The target is a DUF2147 domain-containing protein, named for a domain of unknown function. The binder's site on it consists mostly of strands and their connecting loops, with a mixture of hydrophobic, polar and charged side chains.

Target sequence: MIRPLALAALAMSTLAAPAMAQSTDPTGLWQTPTNGGQVRIARCGQALCGTLVTSNNIRSNPGLLDENNSNRALRTRTIRNVQLLSGFTGGPTEWRGGQVYNPEDGRTYRGTITLTNPNTLNLRGCVVAPLCRNQTWTRVR

Starting minibinder, 93 residues: GGEFNLLGITPEERRELEAIRAKAERLKAEGTEEAFDDLFRAFIRFKKAFPDAELEGPDPEEGFAEIAKGHEFSPEDQARNRDRFVAALRASQ

Computed backbone of the complex, before any changes:
């Protein structure tokens, strides 16, 4: 008598295991401390990147343009989904050497991301070295 | 509304930081004691006006080294300016 193979199906569900870097995984949707901002952090190759998903001003006007960008050719793009973060390398809890684009002044700064716990990260942006600004971001999901 | 201010830089902070950046460019171009003193005074003014602004690194020498990185001073000039910056910063405390 052949025993049913139903047990094999349960092994596949464990591959979504929470052990995959969730405790040290910076990817996901993050709430910024300012302007109702939410930033999606993802992996772009071996680096972290981040895009602006929403803000108070975007919710009021989805057509808001990146009009302060120092590159005139980019001023006609919307701020929604603009890349704010790029080139952050390292890990497992600290990513250095990244770029932080600030749409308000159209400038790009050097940054560091530190995952202080699974739901809290610090973004350090250096405006004019040695002067840096730290922000605490909280995970939305 | 306005644009998204990711780093929370105020208009007042931005004006002072742009002035510091301009003075750093002047120091790189001229290399004079007057250009250094001008940059140092602007840096001290900024720290006093914005005490919550954070310096990169654990001490004044690393702070000055970060100012110098973007301006490619010679090793000798960088060492001299670093020592002057540290001494002036400690005297201003």
């Amino acid at each position: 008598m052949i025993r049913p193979l139903a047990l094999a199906a349960l092994a596949m569900s464990t591959l979504a295991a929470p052990a995959m870097a969730q405790s040290t995984d910076p990817t996901g949707l993050w709430q910024t401390p300012t302007n109702g901002g939410q930033v999606r952090i993802a992996r772009c190759g071996q680096a972290l990147c981040g895009t602006l998903v929403t803000s108070n001003n975007i919710r009021s006007n989805p057509g808001l343009l990146d009009e302060n960008n120092s590159n005139r050719a980019l001023r006609t793009r919307t701020i929604r989904n603009v890349q704010l973060l790029s080139g952050f390398t390292g890990g497992p809890t600290e990513w250095r050497g990244g770029q932080v684009y600030n749409p308000e002044d159209g400038r790009t700064y050097r940054g560091t991301i530190t995952l202080t716990n699974p739901n809290t990260l610090n973004l350090r942006g250096c405006v004019v070295a040695p002067l840096c600004r730290n922000q605490t971001w909280t995970r939305v999901r | 509304g306005g644009e998204f201010n990711l780093l929370g830089i105020t208009p007042e902070e931005r004006r002072e930081l742009e002035a510091i950046r301009a003075k750093a460019e002047r120091l790189k171009a001229e290399g004079t004691e007057e250009a250094f003193d001008d940059l140092f005074r602007a840096f001290i003014r900024f720290k006093k006006a914005f005490p919550d602004a954070e310096l990169e690194g654990p001490d004044p020498e690393e702070g000055f080294a970060e100012i110098a990185k973007g301006h490619e001073f010679s090793p000798e000039d960088q060492a001299r300016n670093r020592d002057r910056f540290v001494a002036a910063l400690r005297a201003s405390q």

All structures and outcomes here are predictions from a structural model, plausible but untested by experiment. Each variant is made from, and compared with, the best binder so far, which I call the parent sequence.

Glu3Ala, in the binder's N-terminal loop, is computed to be favorable. The glutamate sits close to the target's Glu67, whereas the alanine rests against target Ile79 and Pro103. The gain probably comes from replacing a repulsion between negative charges with a small nonpolar contact. Ala3 joins the parent sequence.

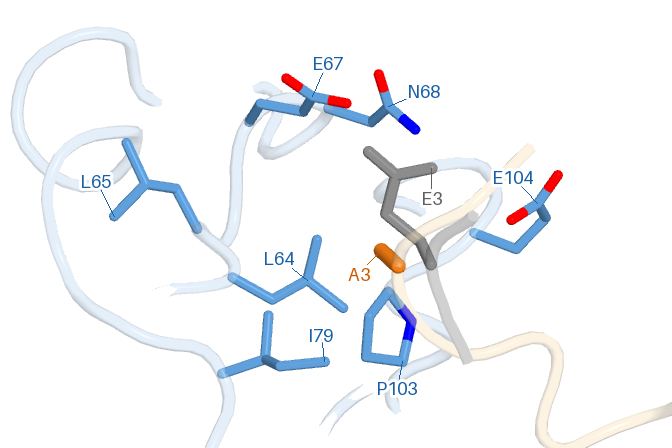
Glu3Ala near target Glu67, Ile79 and Pro103, with the old side chain in gray, the new one in orange and target residues in blue. These views use one predicted model apiece and draw its polar contacts as dashes; some don't hold up in repeat predictions, and the text doesn't count them.

With Ile9Arg in the same loop and Glu13Leu in helix 1, predicted affinity falls sharply. In the parent sequence, Ile9 lies against target Tyr109 and Glu13 forms a salt bridge with target Arg133. The variant cannot be placed reliably on the target, so its contacts are unknown. Losing the hydrophobic side chain, the charge pair or both could be responsible.

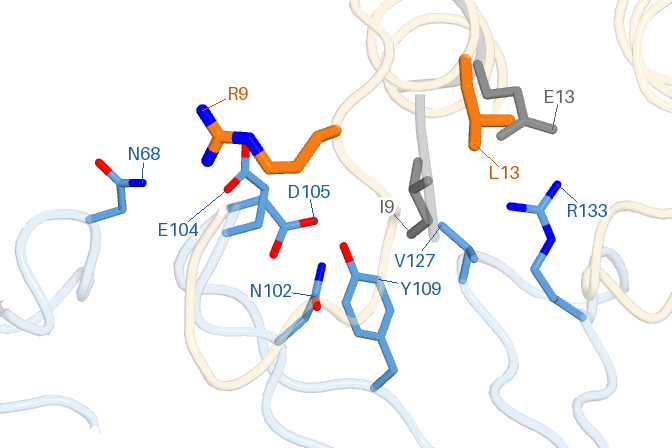
Ile9Arg and Glu13Leu laid onto the parent pose, near target Tyr109, Val127 and Arg133.

Gly1His leaves the prediction essentially unchanged. The terminal glycine has no lasting contact, and the histidine only grazes target Glu67, Asn68 and Glu104, as one might expect at a mobile chain end. Variants that merely tie, like this one, are not carried forward.

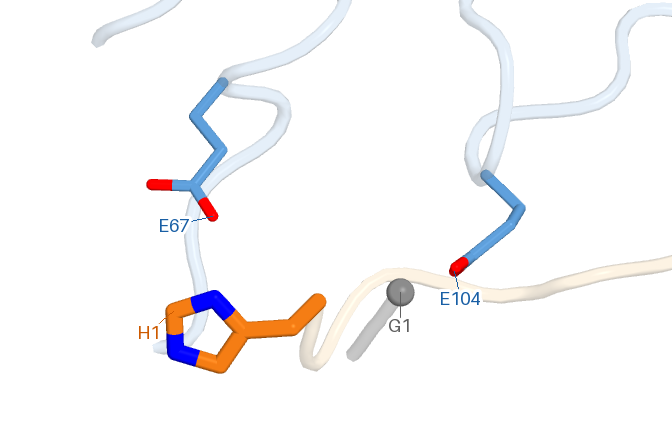
Gly1His beside target Glu67 and Glu104.

Pro60Gly, in helix 3, scores level with the parent sequence. Neither residue holds a contact with the target. Elsewhere, binder Phe85 comes to rest on target Pro130, with no evident benefit.

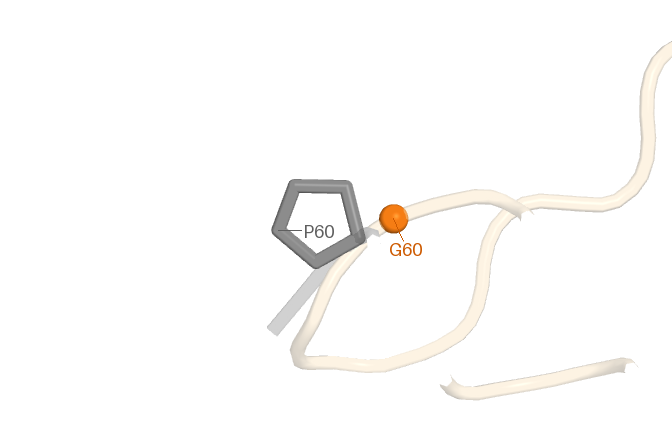
Pro60Gly with the old binder laid onto the new pose and no target residue near enough to draw.

Pairing Ile20Leu in helix 1 with Glu54Leu in the loop after helix 2 makes no appreciable computed difference. Position 20's contact with target Leu131 becomes fainter. Leu54 gives up the glutamate's salt bridge to target Arg124 and hydrogen bond to target Asn134, but leans on that asparagine and keeps the backbone hydrogen bond to target Cys132. The main chain may therefore matter more than the charge at position 54.

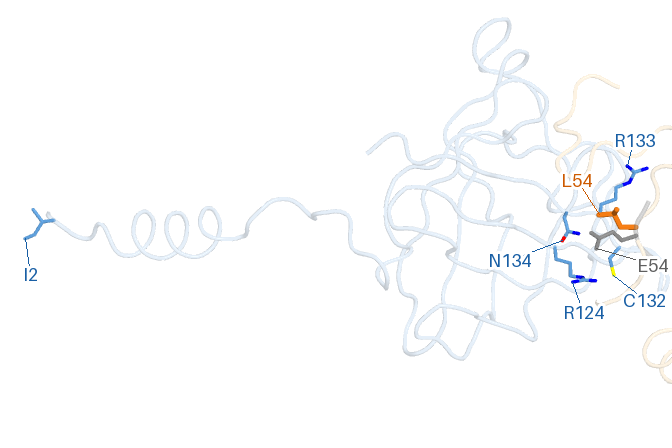
Glu54Leu among target Arg124, Cys132, Arg133 and Asn134.

Pro60Ala comes out even in the prediction. Unlike the proline, the alanine reaches target Pro130, and binder Phe85 does too, but these additions bring no net advantage.

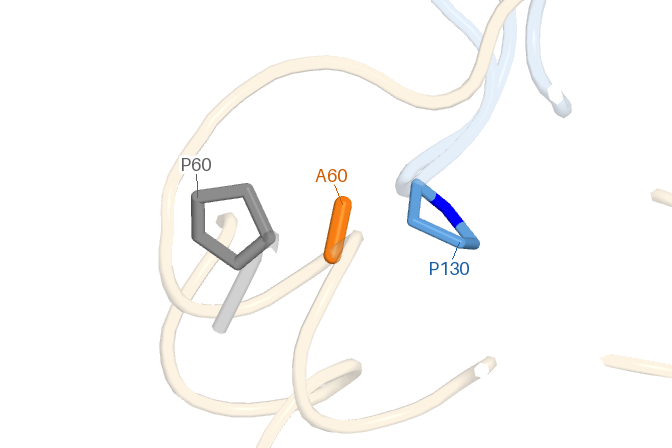
Pro60Ala beside target Pro130, with the old binder laid onto the new pose.

Ala53Trp, in the loop after helix 2, is predicted to stabilize the complex greatly. The alanine has no consistent partner, while the tryptophan spreads across target Val127, Leu131, Cys132 and Arg133. Binder Glu66 also gains contact with target Pro130. Covering this largely nonpolar patch with a broad indole ring appears to outweigh the hydrogen bonds lost from binder Gly2 to target Asn57 and from binder Asn5 to target Asn102. Trp53 is carried forward.

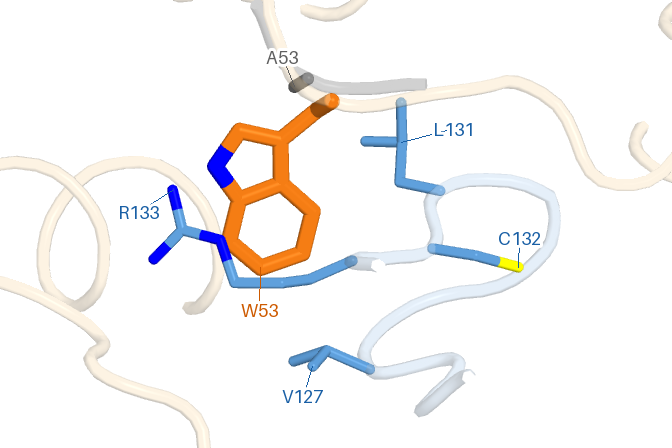
Ala53Trp with target Val127, Leu131, Cys132 and Arg133.

Predicted affinity holds steady with Ala87Arg in helix 4. Neither side chain engages the target, so the added charge has no partner there.

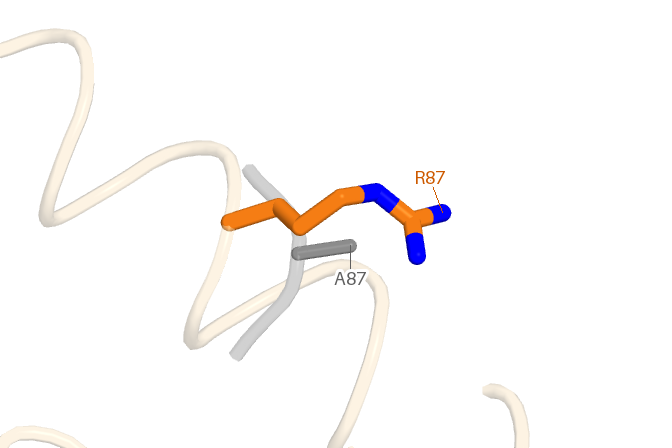
Ala87Arg, with no target residue close enough to be shown.

Leu6Asn, in the N-terminal loop, is computed to be neutral. The leucine nestles against target Leu84 and Trp137. The asparagine keeps the former, loses the latter and hydrogen bonds to the backbone of target Tyr101, while the backbone hydrogen bonds of binder residues 6 to 8 are partly lost or rearranged. The new polar contact may compensate for the reduced packing. The parent sequence keeps Leu6.

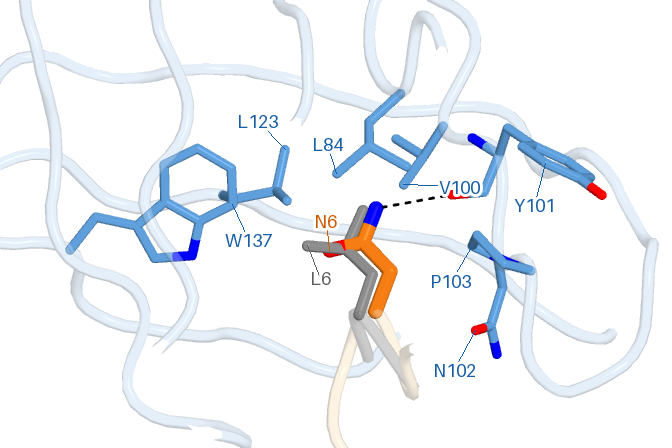
Leu6Asn surrounded by target Leu84, Tyr101, Asn102 and Trp137.

The loop substitutions Asn5Asp and Glu56Asp together score about the same as the parent sequence. Asp5 stays against target Glu104 and adds hydrogen bonds to target Asn35 and Asn102, although binder Leu7 loses its own bond to Asn102. Asp56 trades a backbone hydrogen bond to target Arg124 for a salt bridge and still touches target Cys126, Pro130 and Cys132. These modest exchanges seem to balance out.

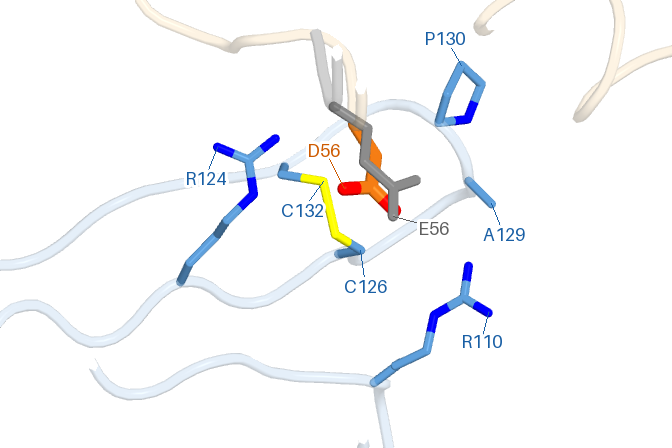
Glu56Asp near target Arg110, Arg124, Cys126, Pro130 and Cys132.

Phe43Ile in helix 2, combined with Gly63Thr in helix 3, comes out far ahead in the prediction. Phe43 touches target Pro130 and Leu131, whereas the isoleucine touches only Pro130. Thr63 sits against the same proline, which the glycine hardly reaches, and binder Glu66 loses its packing there. A snugger fit around the proline ring is a reasonable explanation, though neither substitution can be credited alone. Both enter the parent sequence.

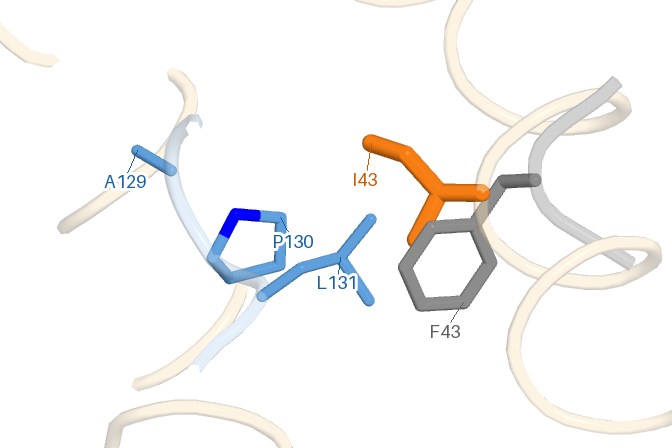
Phe43Ile beside target Ala129, Pro130 and Leu131.

Gly2Asn near the N-terminus, together with Thr63Val, is computed to be unfavorable. Position 2 keeps its backbone hydrogen bond to target Asn57, and position 63 still meets target Pro130, so the local contacts do not explain the decline. Farther away, binder Leu7 and Leu17 lose contact with target Val100 and Val127 respectively, which may reflect a shifted fit. Gly2 and Thr63 stay.

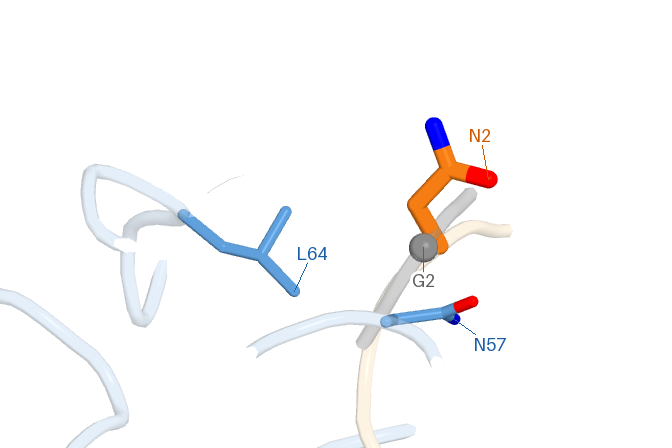
Gly2Asn next to target Asn57 and Leu64.

A variant with Phe46Asp in helix 2 and Glu66Lys in helix 3 ties with the parent sequence in the prediction. The aspartate retains little of the phenylalanine's contact with target Leu131, and either residue at position 66 only skims target Ala129. New contacts elsewhere, including binder Ile9 against target Tyr109, may offset the loss.

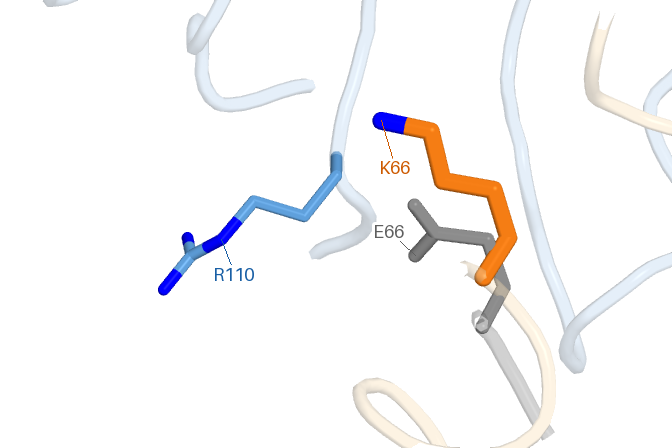
Glu66Lys near target Arg110.

Ile9Val and Glu56Leu, both in loops, are predicted to destabilize the complex severely. The shorter valine loses the isoleucine's contact with target Val127 and just brushes target Arg133. Leu56 keeps the backbone hydrogen bond to target Pro130, but lacks the glutamate's salt bridge to target Arg110 and its contact with target Cys126. Binder Leu7 also lets go of target Val100 and Asn102. Either substitution could account for the drop, and neither is kept.

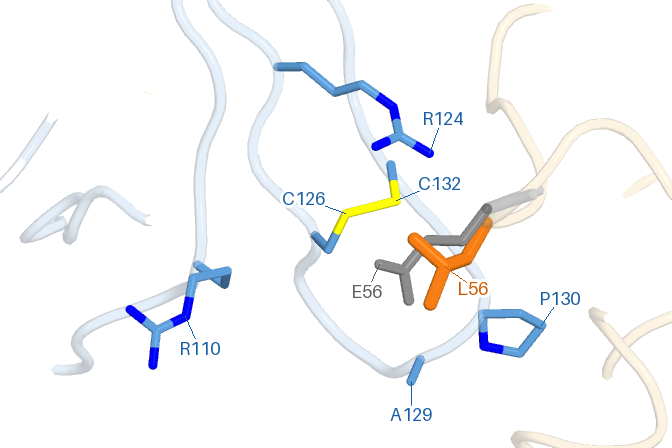
Glu56Leu with target Arg110, Cys126, Pro130 and Cys132.

Ile9Asn alone scores far below the parent sequence. Packing against target Val127 gives way to a hydrogen bond with target Asn102, and binder Leu7 again loses its hold on target Val100 and Asn102. Contacts gained elsewhere do not make up the difference. With position 9 isolated, the likely lesson is that a hydrophobic side chain of isoleucine's size helps seat this loop, which also fits the arginine and valine variants.

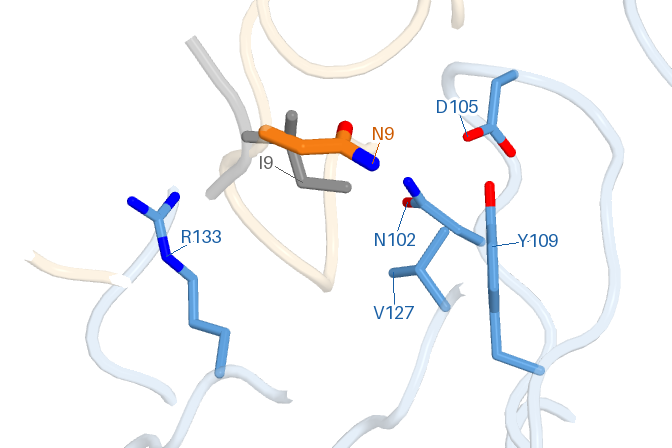
Ile9Asn among target Asn102, Tyr109, Val127 and Arg133.

Leu6Arg with Leu55Ala, in the N-terminal loop and the loop after helix 2, comes out far behind in the prediction. The arginine loses the leucine's packing with target Leu84, Leu123 and Trp137 along with its backbone hydrogen bonds, and binder Phe4 slips away from target Gly37, Ser55 and Pro103. Ala55 replaces the leucine's light contacts with a backbone hydrogen bond to target Arg124. A long, charged side chain probably suits the pocket at position 6 less well than a compact, neutral leucine or asparagine, but Leu55Ala may share the blame.

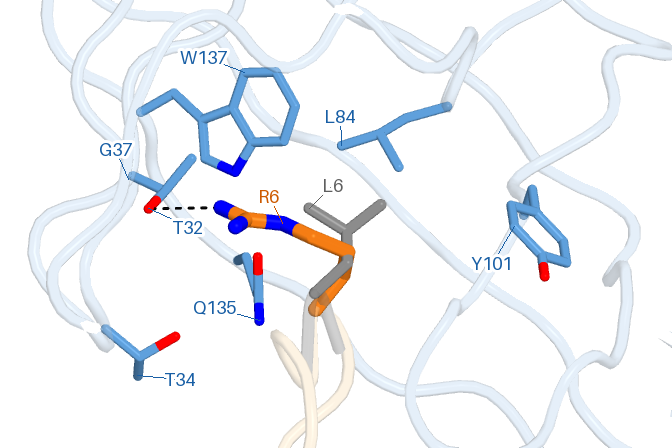
Leu6Arg near target Thr34, Leu84, Gln135 and Trp137.

With Leu55Lys by itself, predicted affinity falls steeply. The leucine only lightly touches target Arg124, Pro130 and Leu131, and the lysine has no stable contact, a difference that seems too small to explain the result. However, binder Ile9 and Arg21 lose contact with target Val127, as does binder Leu17 with target Val128. Leu55 may help the binder hold the shape that fits this stretch, and it remains in the parent sequence.

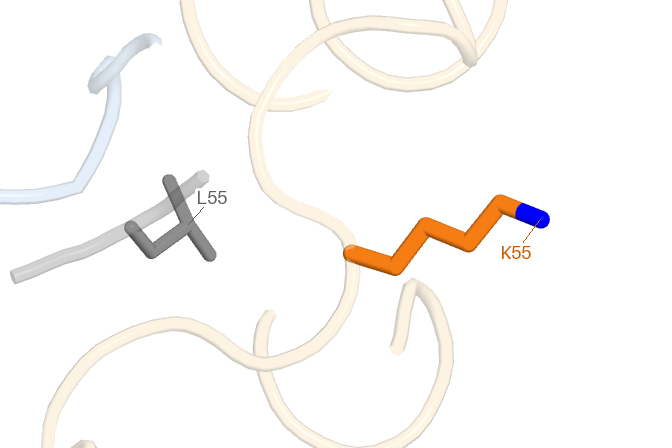
Leu55Lys with the old binder laid onto the new pose and no target residue within drawing range.

Ile67Trp, in helix 3, is computed to be unfavorable. The isoleucine rests on target Pro130, while the tryptophan meets the neighboring target Ala129 instead. The indole may be too bulky for the space beside the proline, and Ile67 is retained.

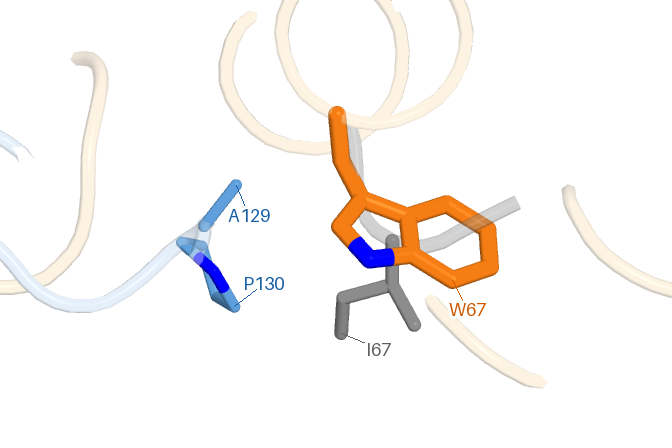
Ile67Trp beside target Ala129 and Pro130.

The best design in the series carries Glu3Ala, Phe43Ile, Ala53Trp and Gly63Thr. It scores far above the starting design, and its interface is predicted with confidence.

Final sequence: GGAFNLLGITPEERRELEAIRAKAERLKAEGTEEAFDDLFRAIIRFKKAFPDWELEGPDPEETFAEIAKGHEFSPEDQARNRDRFVAALRASQ

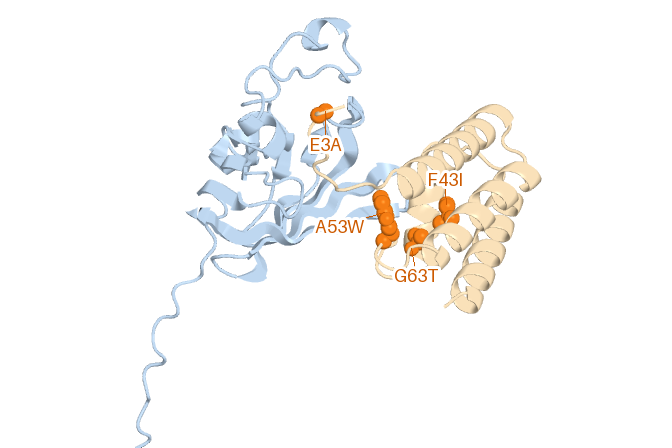
The final complex, with the target in pale blue, the binder in pale orange and the side chains that differ from the start as orange spheres.

For this target, the predictions favor hydrophobic coverage of its segment from Val127 to Cys132. On the binder, that means isoleucine at 9, a large aromatic at 53, and moderate, beta-branched side chains around target Pro130, here Ile43, Thr63 and Ile67. Leucine at 55 is favored despite its slight direct contact. The binder's N-terminal loop covers a second patch through Phe4, Leu6 and Leu7, preferring a small uncharged residue at 3 and tolerating asparagine at 6, although positions 4 and 7 are not varied here.

Around these patches, binder glutamates 13, 18, 54 and 56 pair with target arginines in the model, and positions 54 and 56 also bond backbone to backbone with the target. The charge at 54 looks dispensable, while keeping acids at 13 and 56 is the cautious reading of the paired substitutions. The predictions argue against an acid at 3 facing target Glu67, a polar or charged residue at 9, lysine at 55 and tryptophan at 67, and less certainly against valine at 9 and arginine at 6.